The target is the flagellar protein FliT from Burkholderiales.

Target sequence: MSTSSPVLSQYQVIASISGRMLAAARSNHWDSVLTLADQYRNAIESLRKMNPLNGEDRLARQDLLAQILDDDAKLRDMASPELKRLGALLGQIKRQQSVLRTYSAQPAHSP

Starting antibody Fv, numbered sequentially along each chain: VH: EVQLVQSGAEVKKPGSSVKVSCKASGGTFRYSLISWVRQAPGQGLEWMGVIILIIRNTNYAQKFQGRVTITADESTSTAYMELSSLRSEDTAVYYCARAPRQNSALDSWGQGTLVTVSS VL: NFMLTQPHSVSESPGKTVTISCTRSSGDVGIIAVQWYQQRPGSAPTTVIYENNQRASGVPDRFSGSIDSSSNSASLTISGLKTEDEADYYCQSDDFSRLIIVFGGGTKLTVL

Backbone model:
């Protein structure tokens, strides 16, 4: 039985999709990455419609956000050589990073 | 890098319950997904369910819904699987297996726990 | 739910190449990663291939993985077969939206 907050569960969904995009990129299946990017965008838009976290789940949110941002960085590095074909993906990732950072607190290692 | 050590073999009667433990060492337990997978004699691997430790969410295979409960104790880095209403066809080796994050491979497997259900 | 279908057994001579197939019944194999596990008798499974084509640590480079979107399948290829490769092989995938993990039925590899 799930007991997690809806916002925290949505961060997990986003992290799952970002991990899938990275795996597809490593397999050189860039058409699949583009399909997943649509799912990624929709998941982030759903997050924007939710109420902000109220503190209890901030550490779990920070950890999931760190996973997402790390996946995005790796994906962007892999996509840069094919920028002309993937320019929309790179732009979308950067815009969604900005959305996610708006919800974030300081990294977990901050005092 | 993560090592999973399971509790010892058990012999159970039909209708009873069994609770198998899986202690993790190394790595970061709270980021893990712990799955339970069983293997009846001479048969293939059968997924039973998973616990997502970072959000403490569980999901069970439909076949086991209502009979299986997966829990964890972060203070001891131990996951548990309890299977109730045991039948002879539940005789199997029960494995715990760990993934370091969502949608990644099961990168560590416990040694397995034989559960024998006989009258 | 979806199913992963593997051949029950395959055999090949030492030094040759074998390919074990894993066909996904629904959902795009290119979107959801496939893993491969090796299991010797009496032992727990070990990871051979993860994320479609990544070798686990310590796995020889004669093991490789691939996917084929047109047939919605994954493949494990073992070249330069050795007798020590004789084992059961399982593919595994998931449905991350519902957190369901599925194993293929397993393939017994015999090296003759």
């Amino acid at each position: 039985m799930s007991t997690s907050s809806p916002v925290l569960s949505q961060y997990q969904v986003i992290a799952s999709i970002s991990g899938r995009m990275l795996a597809a990129a490593r397999s050189n299946h860039w058409d699949s990455v583009l399909t997943l990017a649509d799912q990624y965008r929709n998941a982030i838009e759903s997050l924007r419609k939710m109420n902000p976290l109220n503190g209890e789940d901030r550490l779990a949110r920070q950890d999931l956000l760190a996973q997402i941002l790390d996946d995005d960085a790796k994906l962007r590095d892999m996509a840069s050589p094919e920028l002309k074909r993937l320019g929309a993906l790179l732009g979308q990732i950067k815009r969604q990073q900005s959305v996610l950072r708006t919800y974030s607190a300081q990294p977990a290692h901050s005092p | 890098e993560v090592q999973l050590v399971q509790s010892g073999a058990e012999v159970k009667k039909p209708g009873s319950s069994v609770k198998v433990s899986c202690k993790a060492s190394g790595g970061t337990f709270r980021y893990s997904l712990i799955s339970w997978v069983r293997q009846a004699p001479g048969q293939g691997l059968e997924w039973m369910g998973v616990i997502i430790l970072i959000i403490r969410n569980t999901n069970y295979a439909q076949k086991f819904q209502g009979r299986v409960t997966i829990t964890a104790d972060e203070s001891t880095s131990t996951a548990y699987m309890e299977l109730s209403s045991l039948r002879s066809e539940d005789t199997a080796v029960y494995y715990c297996a760990r993934a370091p994050r969502q949608n990644s491979a099961l990168d560590s497997w416990g040694q397995g726990t034989l559960v024998t259900v006989s009258s | 739910n979806f199913m992963l279908t593997q051949p029950h057994s395959v055999s090949e001579s030492p030094g040759k190449t074998v390919t074990i197939s894993c066909t996904r019944s629904s959902g795009d194999v290119g979107i959801i990663a496939v893993q491969w596990y090796q299991q010797r008798p009496g032992s727990a499974p070990t990871t051979v291939i993860y994320e479609n084509n990544q070798r686990a640590s310590g796995v020889p480079d004669r093991f490789s993985g691939s996917i084929d979107s047109s047939s919605n399948s994954a493949s494990l290829t073992i070249s330069g077969l050795k007798t020590e490769d004789e084992a059961d092989y399982y593919c595994q995938s998931d449905d991350f939206s519902r957190l369901i993990i599925v194993f293929g039925g397993g393939t017994k590899l015999t090296v003759l």

Every structure and every effect on binding here is computed rather than measured, and reflects how a prediction model judges the interface.

## Light I32Y

We begin with light I32Y, in CDR-L1, where the isoleucine rests against target Arg20. This mutation is predicted to stabilize the complex, and the variant becomes the running best. The tyrosine only grazes Arg20, but its neighbour, light Ala33, now meets that arginine. So the benefit may come from how the loop settles.

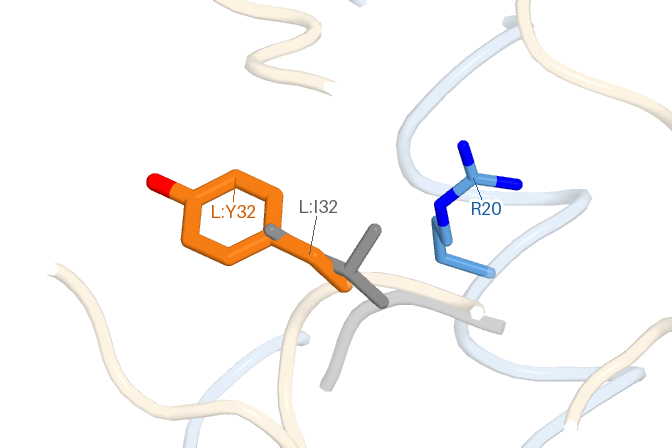
Light I32Y beside target Arg20, with the old side chain in gray, the new one in orange and the target in blue. Here and below, any dashes link polar atoms that lie close in one sampled model; the text follows the consensus of the predictions, so the two can differ.

## Light I31H

Next door, light I31H replaces an isoleucine lying against Thr35 and Leu36 on a target helix. The prediction is a destabilized complex, so the isoleucine stays. Histidine keeps both contacts and adds target Ser32, while light Asn52 gains a hydrogen bond to target Ser27. Despite those additions, a polar ring probably suits this partly hydrophobic patch less well.

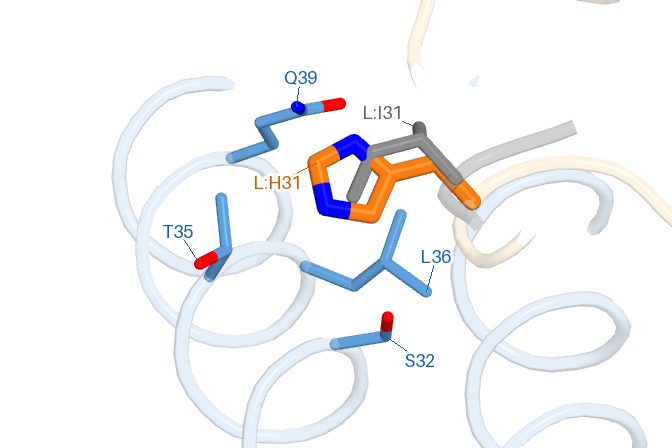
Light I31H with target Ser32, Thr35, Leu36 and Gln39.

## Light N52T + F96Q

Now take a pair, light N52T + F96Q. The asparagine brushes target His29, and the phenylalanine covers target Ser16, Ile17 and Arg20. Together, the mutations are predicted to destabilize the complex, and neither is kept.

The antibody shifts its position. Light Thr52 skims target Arg20, and light Gln96 finds no lasting partner. Losing the aromatic ring is a plausible cause, though we cannot separate the two mutations.

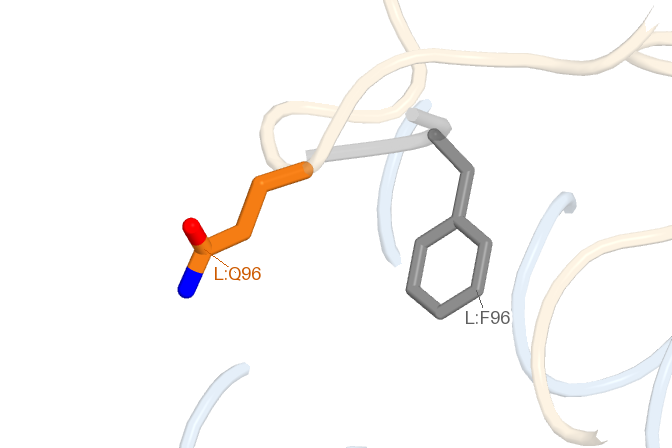
Light F96Q, with the old binder laid onto the new pose and no target residue close enough to draw.

## Heavy S104F

Over in CDR-H3, heavy S104F changes a serine that has no consistent contact with FliT. Phenylalanine is predicted to stabilize the complex, and it joins light Tyr32 in the running best.

The ring only just reaches target Arg20. Elsewhere, heavy Tyr31 gains a hydrogen bond to target Asp63 and heavy Ile54 meets target Ala60, while heavy Arg101 loses its bond to the backbone of target Ala15. The effect may again be indirect.

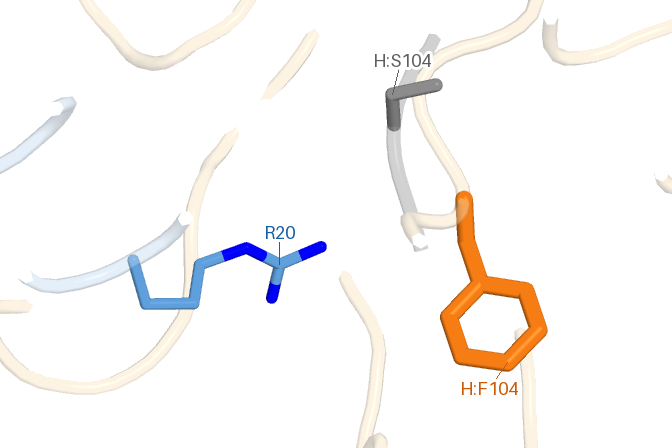
Heavy S104F beside target Arg20.

## Heavy N103E

One residue back, heavy N103E alters an asparagine in faint contact with target Arg20. You might expect an acid to pair with that arginine, but the mutation is predicted to destabilize the complex, and we leave it behind. Glutamate holds no contact with FliT, and heavy Arg101 ends up near the similarly charged target Lys74. An unpaired charge at the interface may be the cost.

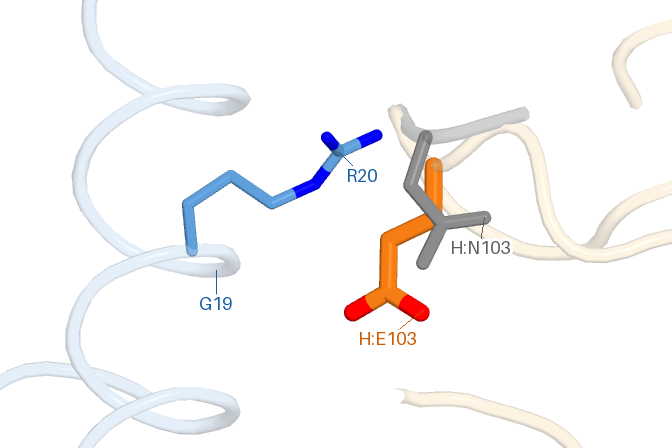
Heavy N103E with target Gly19 and Arg20.

## Heavy N57W

In CDR-H2, heavy N57W replaces an asparagine that loosely borders FliT's first residues, Met1 through Ser4. Here the predicted destabilization is large, and the running best stands. Tryptophan leans on target Ser4, but hydrogen bonds vanish between heavy Tyr31 and target Asp63, and between light Asn53 and the backbone of target Arg26. Perhaps making room for the ring disturbs both chains.

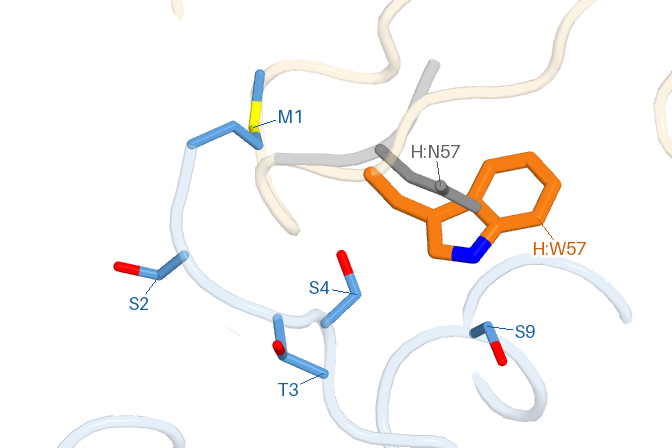
Heavy N57W with target Met1 through Ser4, and Ser9.

## Light I31Q

With light I31Q, we return to the isoleucine against target Thr35 and Leu36. Glutamine is predicted to destabilize the complex and is dropped. It preserves both contacts and even forms a hydrogen bond to target Gln39. Taken with histidine, this suggests that hydrophobic character matters more here than an added polar contact.

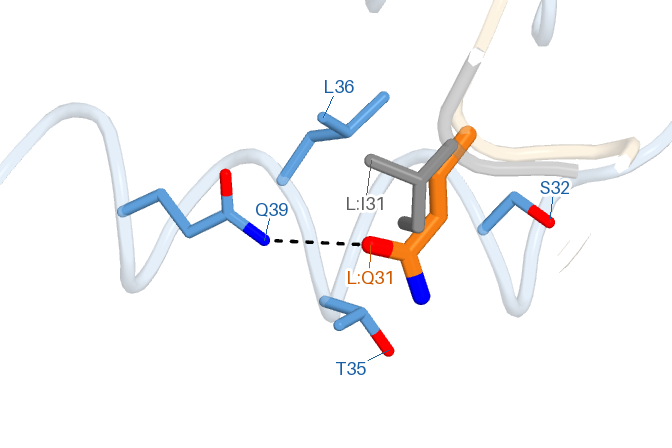
Light I31Q with target Ser32, Thr35, Leu36 and Gln39.

## Heavy Q102M

Heavy Q102M changes a glutamine nestled among target Gln12, Ala15 and Leu64, with its backbone hydrogen-bonded to target Ser16. Predicted stability is about the same, so we keep glutamine. Methionine retains all those contacts, and heavy Arg101 adds a salt bridge to target Asp70. Similar length probably suffices, since the backbone bond needs no amide side chain.

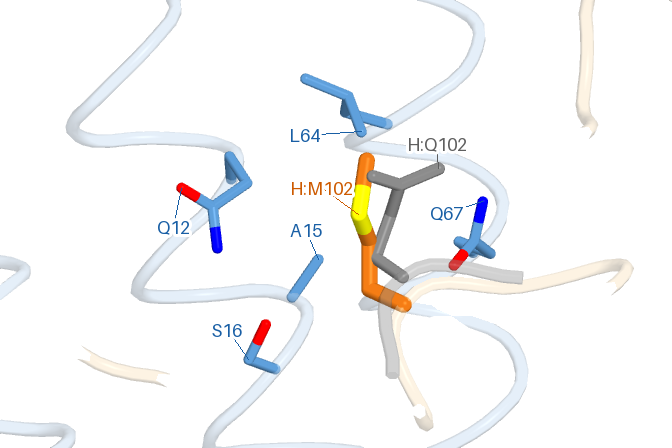
Heavy Q102M among target Gln12, Ala15, Ser16, Leu64 and Gln67.

## Heavy I55S

Heavy I55S shrinks a side chain that sits against target Leu8 and Gln12. The computed effect is roughly neutral, and the running best is unchanged. Serine makes only glancing contacts near FliT's N-terminus, but heavy Asn57 gains a hydrogen bond to target Ser9, which may offset the lost packing.

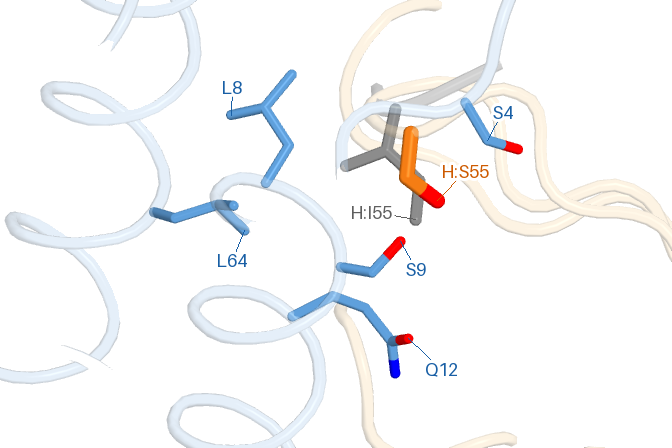
Heavy I55S with target Ser4, Leu8, Ser9, Gln12 and Leu64.

## Heavy I55M

What about a longer side chain there? Heavy I55M replaces the same isoleucine beside target Leu8 and Gln12. It is predicted to destabilize the complex, so isoleucine remains. Methionine contacts target Ser4, Ser9 and Gln12 but leaves Leu8, and heavy Ile52 loses its hold on Gln12. The extra reach may crowd a neighbour in a way serine does not.

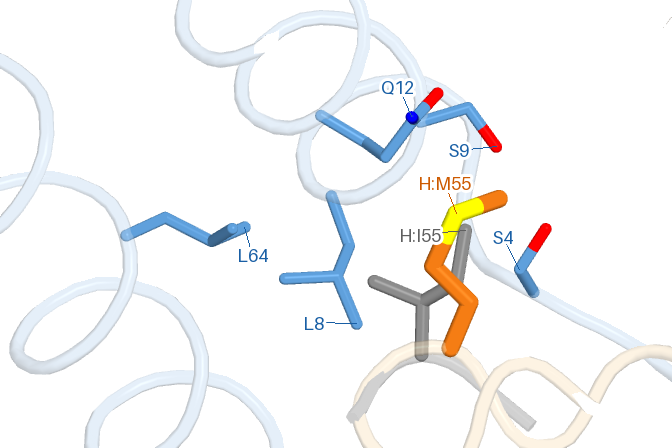
Heavy I55M with target Ser4, Leu8, Ser9, Gln12 and Leu64.

## Light E51D

In CDR-L2, light E51D shortens a glutamate that touches target Ala23 and forms a salt bridge with target Arg26. The complex is predicted to be about as stable as before, and glutamate stays. Aspartate still meets Ala23 but loses the bridge, which suggests that this charge pair contributes little.

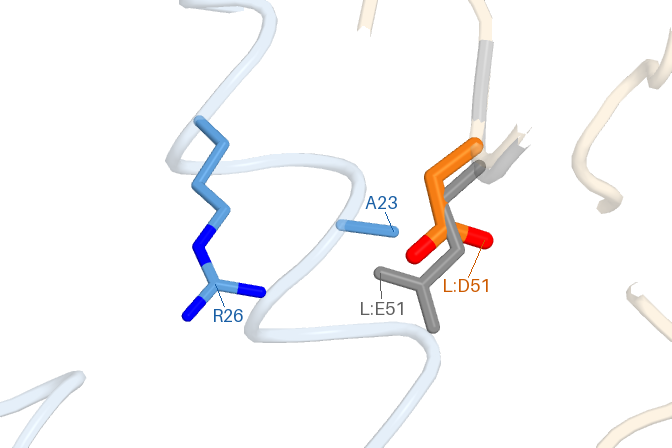
Light E51D with target Ala23 and Arg26.

## Heavy N57K + light E51L

Heavy N57K + light E51L changes both the asparagine bordering FliT's N-terminus and that glutamate beside target Ala23 and Arg26. We see no clear change in predicted stability, and neither mutation carries forward.

Lysine brushes target Ser4 and Ser9, while leucine keeps Ala23 without the salt bridge. The bridge again looks dispensable, although opposing effects could cancel within a pair.

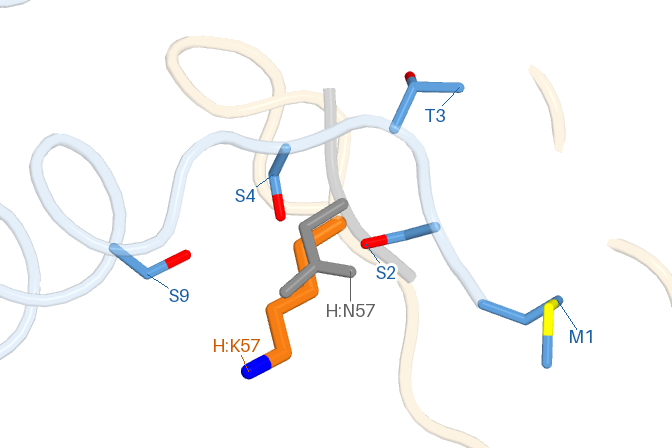
Heavy N57K with target Met1 through Ser4, and Ser9.

## Heavy N57Q + R101K

Heavy N57Q + R101K alters the same loosely placed asparagine, along with the arginine that pairs with target Asp71. Predicted stability holds about level, so the running best stays. Glutamine forms hydrogen bonds with target Ser4 and Ser9. Lysine preserves the Asp71 salt bridge and lies along target Gln67, so either positive side chain seems workable, at least in this combination.

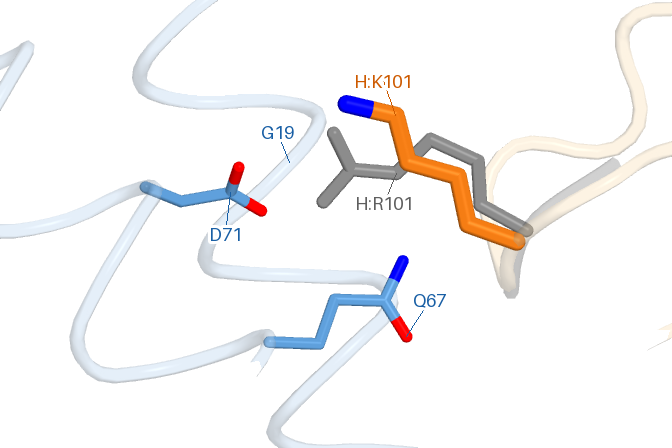
Heavy R101K with target Gly19, Gln67 and Asp71.

## Heavy Y31R + light S97L

Now consider heavy Y31R + light S97L. The tyrosine rests on target Asp63 and hydrogen-bonds to it, while the serine has no regular partner on FliT. This variant is predicted to stabilize the complex and becomes the running best.

Arginine forms a salt bridge with Asp63, leucine grazes target Val13, and heavy Gln102 gains a hydrogen bond to target Gln12. Charge pairing is an appealing explanation, but neither mutation is tested alone.

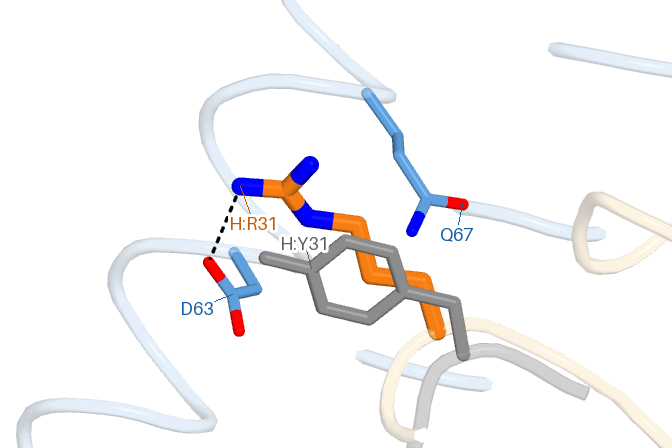
Heavy Y31R with target Asp63 and Gln67.

## The design and its interface

The best variant overall carries light I32Y + heavy S104F + heavy Y31R + light S97L. It is predicted to form a far more stable complex than the starting antibody, with moderate confidence in the modelled interface.

Its sequence is: VH: EVQLVQSGAEVKKPGSSVKVSCKASGGTFRRSLISWVRQAPGQGLEWMGVIILIIRNTNYAQKFQGRVTITADESTSTAYMELSSLRSEDTAVYYCARAPRQNFALDSWGQGTLVTVSS VL: NFMLTQPHSVSESPGKTVTISCTRSSGDVGIYAVQWYQQRPGSAPTTVIYENNQRASGVPDRFSGSIDSSSNSASLTISGLKTEDEADYYCQSDDFLRLIIVFGGGTKLTVL

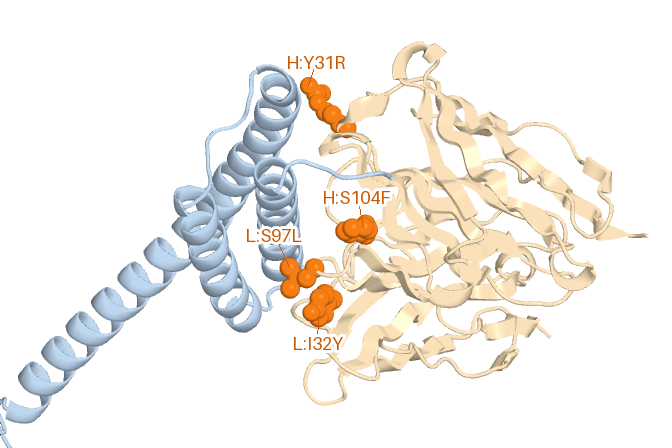
The whole final complex, with FliT in pale blue, the antibody in pale orange and the side chains that differ from the start as orange spheres.

So what does FliT want from a binder? The predictions favor complementary charges along its helices: heavy Arg30 and Arg31 at target Asp63, a positive residue at heavy 101 for target Asp71, and light Asp94 at target Arg20.

They also favor hydrophobic contacts, with light Ile31 against target Thr35 and Leu36, light Phe96 over target Ile17 and Arg20, and heavy Ile54 beside target Ala60 and Leu64. Several of these roles rest on modelled contacts or paired mutations alone. The aromatic residues at light 32 and heavy 104, both near target Arg20, each help individually.

There appears to be some freedom at light 51 and heavy 102. What the predictions advise against is a polar replacement at light 31, glutamate at heavy 103, methionine at heavy 55, the light N52T + F96Q pair and, above all, tryptophan at heavy 57.